Scientist: The target is an ArsR/SmtB family transcription factor from Caldimonas.

Target sequence: MSETRTDLAQHDAQLVFEQAAELFGLLAAPMRLRIISELCEGERNVSQLLERTGATQANMSQHLAMLYRAGVLTRRRDGSQVYYRLGDRRLAGLCRTLCTDVAAGLHASVPRDP

Starting nanobody sequence: EVQLAESGGGLVEPGGSLRLSCAASGRTSGIFLLGWGRQAPGKQRELVATISTIGITYYVDSVKGRFTISRDNAKNTVYLQMNSLKPEDTAVYYCNAERDIGETDSEDSWGQGTQVTVSS

Structure prediction before any mutation:
Amino acid sequence: MSETRTDLAQHDAQLVFEQAAELFGLLAAPMRLRIISELCEGERNVSQLLERTGATQANMSQHLAMLYRAGVLTRRRDGSQVYYRLGDRRLAGLCRTLCTDVAAGLHASVPRDP
Amino acid sequence: EVQLAESGGGLVEPGGSLRLSCAASGRTSGIFLLGWGRQAPGKQRELVATISTIGITYYVDSVKGRFTISRDNAKNTVYLQMNSLKPEDTAVYYCNAERDIGETDSEDSWGQGTQVTVSS
């Protein structure tokens, strides 16, 4: 009964920023961004991710475990293969937009004829 | 081992609501994901919703906007609020827990299931 609406709103806002910061921390690695990018269009198994990224199996396993345990990825087993996918397409959209914008900036820095 | 006890299933009319709950007990240290799967007759079990310890959620597309998952970390309990239920939601709903067992390994546990039937 002693809590006010302002206290609850400040608590909720702090939780939002804490959870968002953890998500941005998960995204703050080039390999993890690459994995998310490779999963934007659908699920892939570990062999497909290794082939597309050039990572070692140990490095890939570590990054996949971090993303999976945080809930960013879901997975399913099909025989001996494990397939990963993004859990929420909004994250895929955010990553695609950001990476596309960065790539456009890099291309715009290439010298051009006058 | 993790023990999972589901409750809250039942019979409901289309458009109705149910709230499932599941309490995890036993070897609960290292649980990083709690969730729900479902299996309709003649179909494979599908993941419905999960929630991580940091509150990141996943929903299968067919339930987005209608189902809400939440957890009480102090009680190791997960809830699924199911609104706007449709006949195609009819299934046995299973509680799921995934527990960290070291390095990159994990162990999944499933409950016995609770029947949800949506029919007119």
């Amino acid at each position: 009964m002693s809590e006010t609406r302002t206290d609850l709103a400040q608590h909720d806002a702090q939780l939002v920023f804490e959870q968002a910061a953890e998500l941005f921390g998960l995204l703050a690695a080039p390999m993890r961004l690459r994995i998310i990018s490779e999963l934007c269009e659908g699920e892939r198994n570990v062999s497909q991710l290794l082939e597309r990224t050039g990572a070692t199996q140990a490095n890939m396993s570590q990054h996949l475990a971090m993303l999976y345990r945080a809930g960013v990825l879901t997975r399913r087993r099909d025989g001996s293969q494990v397939y990963y996918r993004l859990g929420d397409r909004r994250l895929a959209g955010l990553c695609r937009t950001l990476c596309t914008d960065v790539a456009a900036g890099l291309h715009a820095s290439v010298p051009r004829d006058p | 081992e993790v023990q999972l006890a589901e409750s809250g299933g039942g019979l409901v009319e289309p458009g109705g609501s149910l709230r499932l709950s599941c309490a995890a007990s036993g070897r609960t240290s290292g649980i990083f994901l709690l969730g729900w799967g479902r299996q309709a007759p003649g179909k494979q079990r599908e993941l419905v919703a999960t929630i991580s310890t940091i509150g990141i959620t996943y929903y299968v597309d067919s339930v987005k906007g209608r189902f809400t998952i939440s957890r009480d970390n102090a009680k190791n309990t997960v809830y699924l609020q199911m609104n706007s239920l449709k006949p195609e939601d009819t299934a046995v709903y299973y509680c799921n827990a995934e527990r960290d067992i070291g390095e990159t390994d994990s162990e999944d546990s499933w409950g016995q299931g609770t029947q949800v039937t949506v029919s007119s």

Every structure and effect we discuss is computed by modelling the interface, not measured.

Numbering sequentially along each chain, the first design carries I54->L and E98->Q. The binder's I54, in CDR2, rests against target E22. Its E98, in CDR3, lies against Y68, hydrogen-bonds to it and forms a salt bridge with R75. What is the expected effect?

Colleague: Binding is likely much impaired relative to the start, and the model cannot place the binder reliably. Glutamine lacks the charge for the R75 salt bridge, a plausible cause, though either mutation could be responsible.

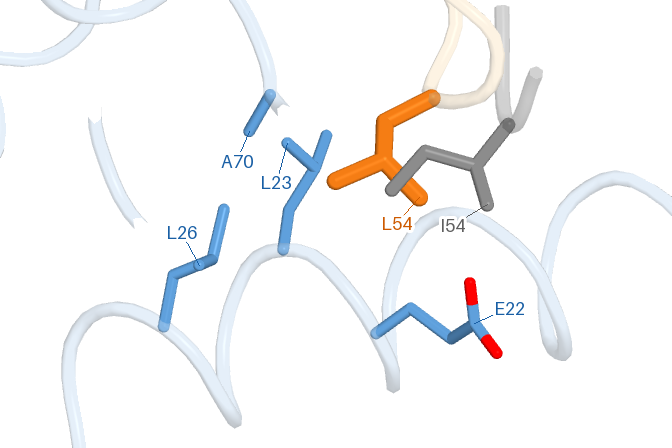
I54->L near target E22, L23, L26 and A70, with the old side chain gray, the new one orange and target residues blue. Here and below, any dashes link polar atoms that lie close in one sampled model; only those that persist from model to model count as bonds in the text.

Scientist: Evaluate S52->G with Y59->F, both in CDR2. S52 touches target A70 and hydrogen-bonds to its backbone, while Y59 has no lasting contact. Better, worse or equivalent?

Colleague: A worse binder, by prediction, with no dependable pose. Glycine has no hydroxyl to offer A70, so I suspect position 52. The start remains the working design.

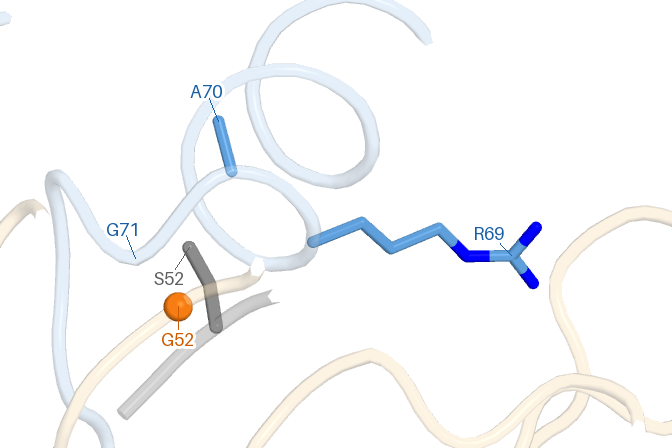
S52->G beside target R69, A70 and G71.

Scientist: Take I54->L again, at the E22 contact, now with T57->A at a CDR2 residue that makes no regular contact. Is recognition compromised?

Colleague: No, predicted recognition improves, and this becomes the working design. L54 keeps E22 and also reaches target L23 and A70, while A57 grazes G87 and D88. Leucine's branching may suit that nonpolar helical patch better, though the mutations share the credit. It also casts suspicion on E98->Q in the first design.

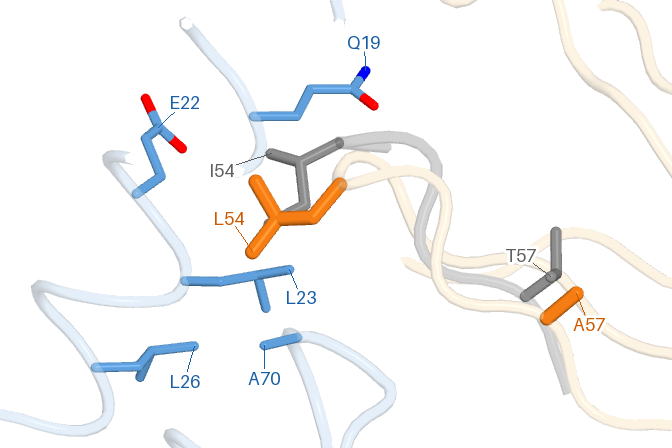
I54->L and T57->A, with target Q19, E22, L23, L26 and A70.

Scientist: S52->W and S106->L replace the serine bonded to A70 and a CDR3 serine that hydrogen-bonds to target R75. Keep or toss?

Colleague: Toss; predicted binding falls sharply, and no trustworthy complex emerges. Both hydroxyls are gone, and tryptophan is probably too bulky to sit so near the target's backbone.

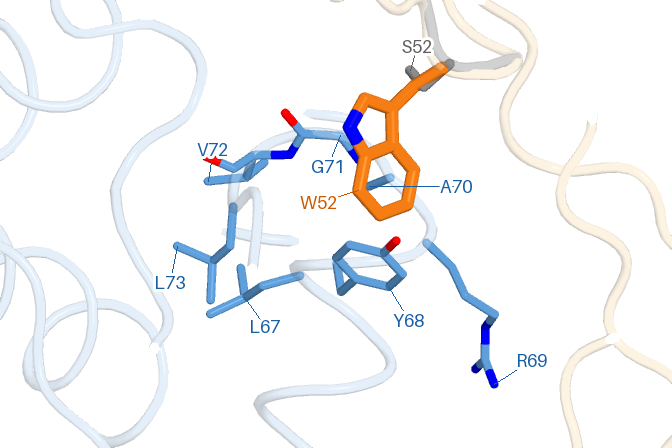
S52->W overlaid on the earlier design's pose, near target residues L67 through L73.

Scientist: Next are F32->L and E98->M. F32, in CDR1, leans on target Y68 and R69, and E98 bridges Y68 and R75. Stronger or weaker than the working design?

Colleague: Much weaker in the prediction, with the binder's placement uncertain. Methionine cannot form the salt bridge, and leucine lacks a flat aromatic face to lay against tyrosine and arginine. Either loss might be enough.

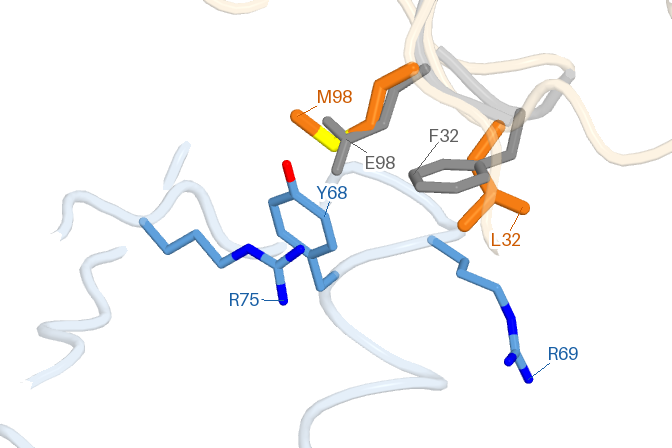
F32->L and E98->M overlaid on the earlier design's pose, with target Y68, R69 and R75.

Scientist: I claim that F32->L with S52->Y, changing the ring against Y68 and R69 and the serine at A70, makes a better binder. Agree?

Colleague: Disagree; it is expected to bind far worse, and the model settles on no clear arrangement. Tyrosine has a hydroxyl, but presumably too far out to replace serine's. The effect of F32->L remains tangled with its partner's.

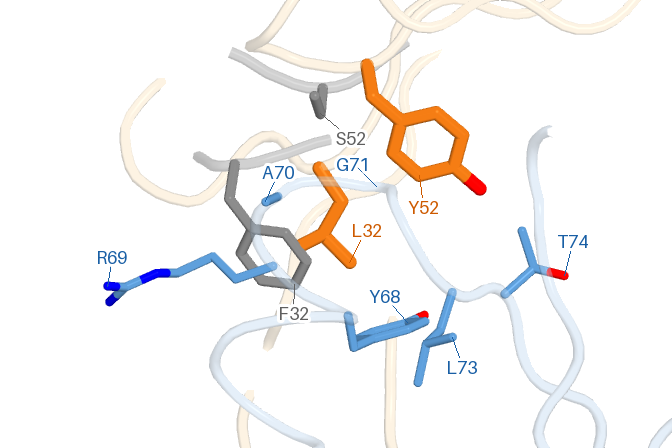
S52->Y and F32->L, with target Y68, R69, A70 and G71.

Scientist: What do you expect from L33->F and T53->S? L33, in CDR1, just brushes target Y68, and T53, in CDR2, only skims Q19.

Colleague: Binding is likely far poorer than in the working design, with no reliable pose. Such faint contacts don't explain that. The larger ring might crowd the interface or disturb the binder's own loops.

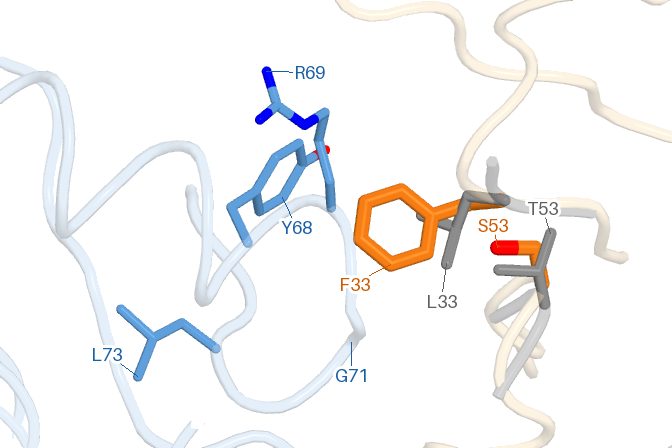
L33->F and T53->S overlaid on the earlier design's pose, with target Y68, R69, G71 and L73.

Scientist: How do I56->W and Y58->W rate? In the working design's CDR2, I56 sits against target L23 and G71, while Y58 covers T74 and G87 and hydrogen-bonds to R85.

Colleague: They make a far worse binder, as modelled, and it finds no convincing position. The target's loops here may have no room for two tryptophans, and Y58's hydroxyl is lost too.

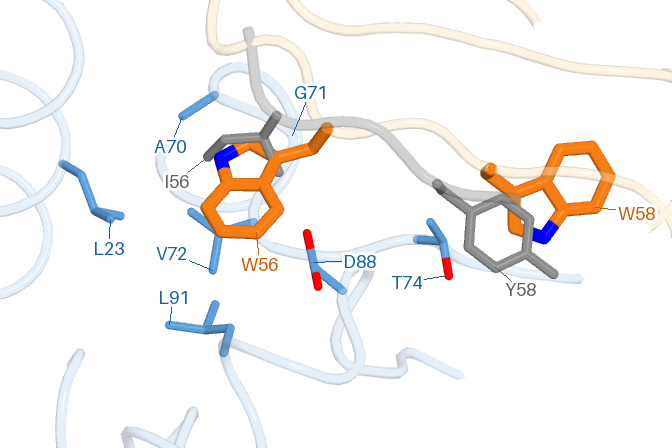
I56->W and Y58->W, with target L23, G71, V72, T74 and D88.

Scientist: Does recognition suffer with S52->N and L54->Y? S52 has its bond to A70, and L54 touches E22, L23 and A70.

Colleague: Yes, predicted recognition is badly compromised, leaving the docking unresolved. Asparagine can donate a hydrogen bond, but its extra length may not fit. This pair cannot tell us about tyrosine by itself.

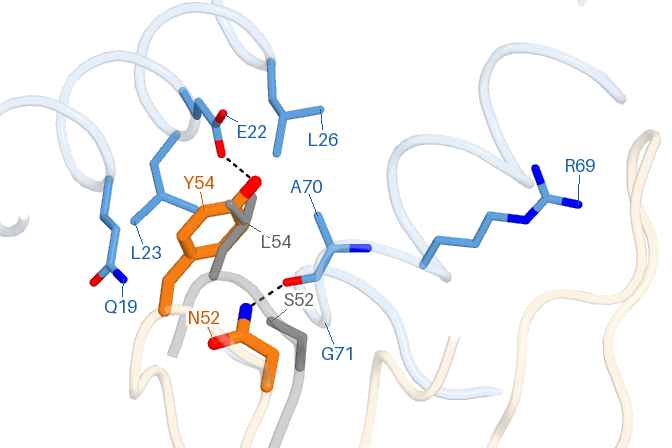
L54->Y and S52->N, with target E22, L23, R69, A70 and G71.

Scientist: Would you keep S52->T with E98->L? Those are the binder's links to the A70 backbone and to Y68 and R75.

Colleague: Toss them; expected binding drops steeply, and no pose is credible. Threonine retains a hydroxyl, although its methyl may intrude. Leucine gives Y68 and R75 no polar partner, which could explain the result alone.

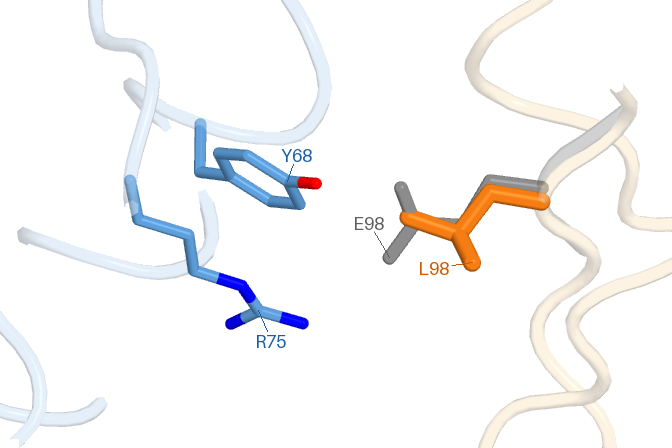
E98->L overlaid on the earlier design's pose, beside target Y68 and R75.

Scientist: Now T53->S, at the light Q19 contact, comes with D100->A. D100, in CDR3, lies against target R69 and forms a salt bridge with it. Stronger or weaker?

Colleague: Stronger, the model predicts, so both mutations enter the working design. S53 still skims Q19. A100 hardly meets R69, but the backbone of binder G102 gains a hydrogen bond to that residue. Perhaps the loop settles better without the aspartate, though neither mutation is isolated. That salt bridge appears dispensable, and L33->F now looks the likelier cause of the earlier drop with T53->S.

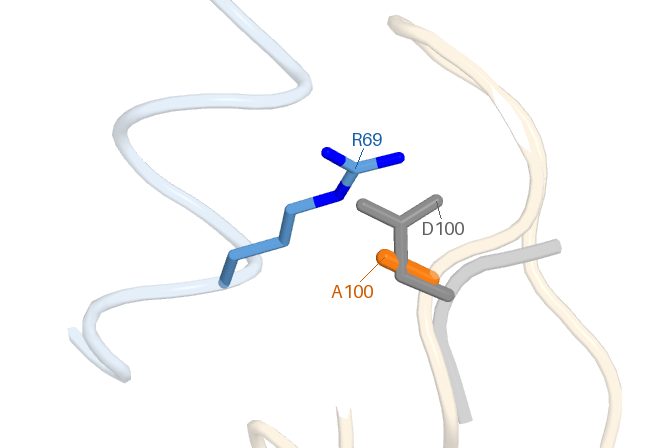
D100->A beside target R69.

Scientist: Suppose I say S52->V with I56->L binds better. They replace the serine bonded to A70 and the isoleucine against L23 and G71.

Colleague: I disagree; predicted binding is far worse. V52 touches A70 and G71 but makes no hydrogen bond, and L56 keeps G71 while losing L23. The binder shifts, and its Y58 leaves G87. Nonpolar contact seems a poor substitute for serine's bond, though the changed shape at 56 may contribute.

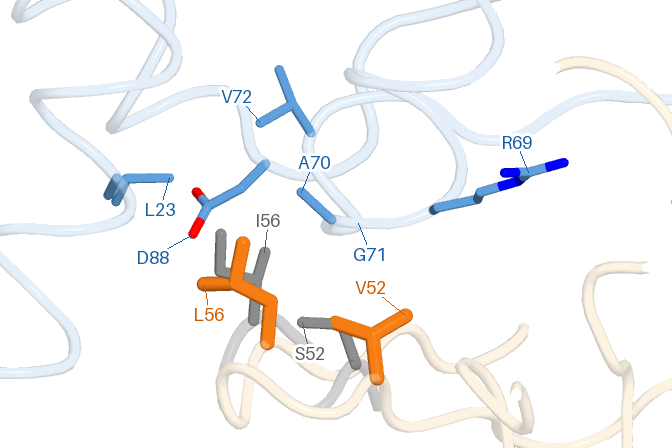
I56->L and S52->V, with target L23, A70, G71, V72 and D88.

Scientist: What is the outlook for S52->R and E98->K, at the A70 contact and the Y68 and R75 contact?

Colleague: Binding is likely severely impaired, and the model offers no firm placement. Lysine puts a positive charge where R75 had an acidic partner, and arginine probably overfills serine's space, near the target's own positive R69.

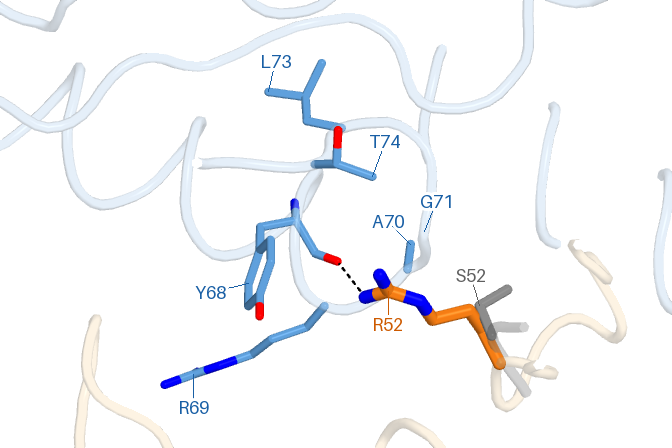
S52->R near target Y68, R69, A70 and G71.

Scientist: Evaluate F32->S with E103->Q. F32 contacts Y68 and R69, and E103, in CDR3, hydrogen-bonds to R69 through the backbone.

Colleague: A worse binder than the working design, computationally. Q103 preserves the backbone bond and A100 moves against R69, but S32 touches only R69. Losing the ring's contact with Y68 is the most visible explanation, though the lost charge at 103 could matter.

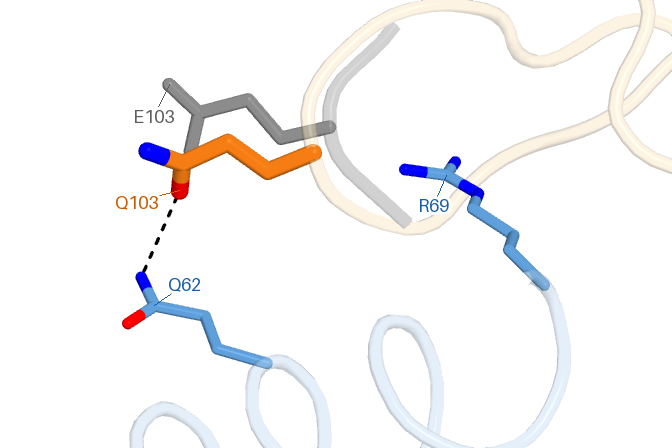
E103->Q with target Q62 and R69.

Scientist: Do E103->M and S106->E hurt recognition? E103 has that backbone bond to R69, and S106 hydrogen-bonds to R75.

Colleague: Yes, modelled recognition suffers greatly, with no well-defined complex. The contacts don't readily explain it, since methionine has the same backbone and glutamate could pair with R75. The longer side chain at 106 may crowd E98 with a like charge.

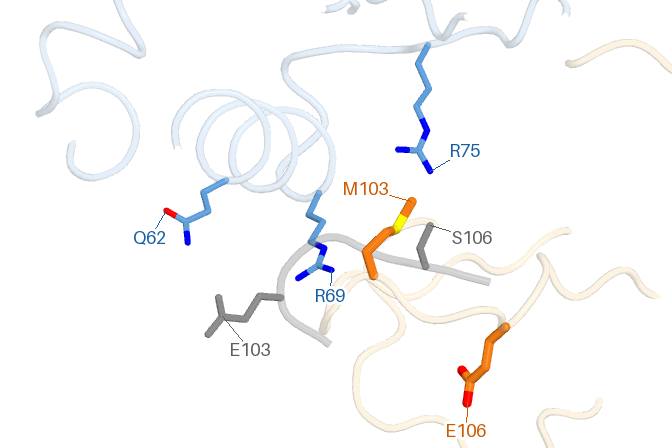
E103->M and S106->E overlaid on the earlier design's pose, with target Q62, R69 and R75.

Scientist: Keep or toss L33->E with L54->Y? L33 lightly touches Y68, and L54 currently rests on E22 and A70.

Colleague: Toss; binding is predicted to be much worse, and the pose is indeterminate. A charge at 33 may be poorly accommodated. With phenylalanine there also faring badly, leucine may help shape the binder's surface, but both cases involve a second mutation.

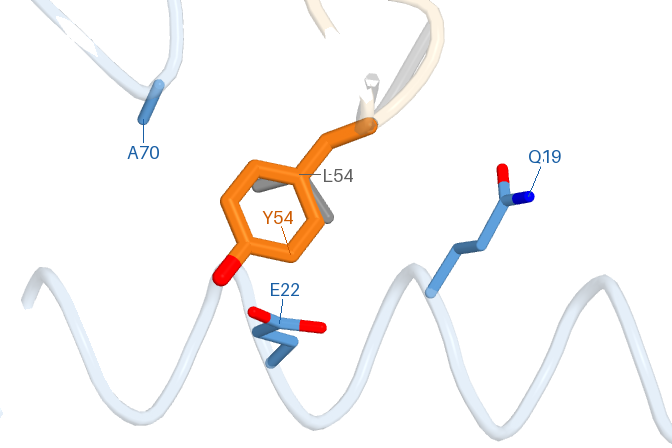
L54->Y overlaid on the earlier design's pose, with target Q19, E22 and A70.

Scientist: Pair L54->Y with Y58->N instead. L54 touches E22 and A70, and Y58 lies on T74 and G87. Stronger or weaker?

Colleague: Stronger by prediction, and it becomes the working design. Y54 spans E22, L23 and A70. N58 keeps T74 and G87 and adds hydrogen bonds to the backbones of target G71 and D88. A compact amide seems well suited to those loops. Tyrosine is evidently acceptable at 54 here, so its earlier setbacks may reflect S52->N and L33->E, or it may need N58 alongside it.

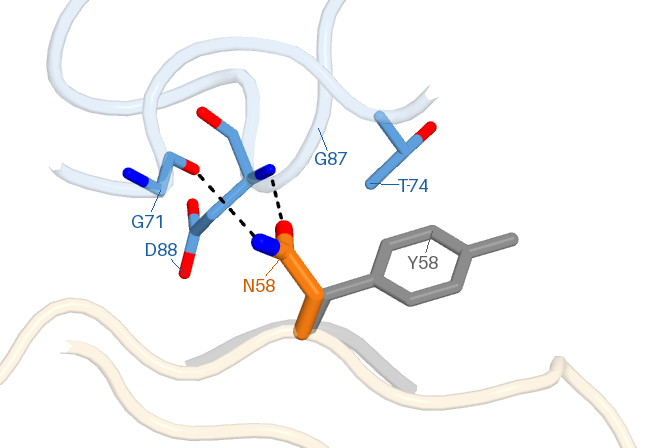
Y58->N with target G71, T74, G87 and D88.

Scientist: Which design is best overall?

Colleague: That one, carrying T53->S, I54->Y, T57->A, Y58->N and D100->A. Its predicted binding is far better than the start's, although confidence in the interface is only moderate.

Final sequence: EVQLAESGGGLVEPGGSLRLSCAASGRTSGIFLLGWGRQAPGKQRELVATISSYGIANYVDSVKGRFTISRDNAKNTVYLQMNSLKPEDTAVYYCNAERAIGETDSEDSWGQGTQVTVSS

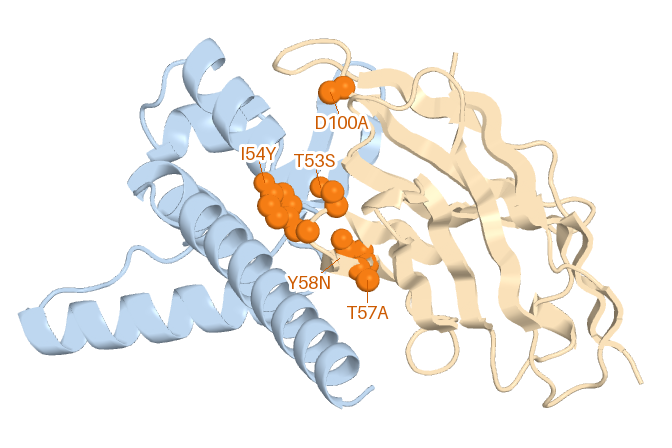
The whole final complex, with the target pale blue, the binder pale orange and side chains that differ from the start as orange spheres.

Scientist: So what does this target want from a binder?

Colleague: The predictions favor a grip centered on target Y68 through G71. On the binder, that means an aromatic F32 against Y68 and R69, L33 beside Y68, and an acidic E98 engaging Y68 and R75. Position 52 favors serine, small and able to hydrogen-bond to the A70 backbone. Every design replacing S52, E98, F32 or L33 scores worse, though always with another mutation present.

Around that center, they favor leucine or tyrosine at 54 over the E22, L23 and A70 patch, isoleucine at 56 against L23 and G71, and asparagine at 58 for the loop backbones. CDR3 holds R69 through backbone bonds from G102, E103 and D105, with T104 against S61, Q62 and A65, so alanine suffices at 100.

They argue against bulk at 52, paired tryptophans at 56 and 58, a neutral or positive residue at 98, and replacing S106 with leucine or glutamate.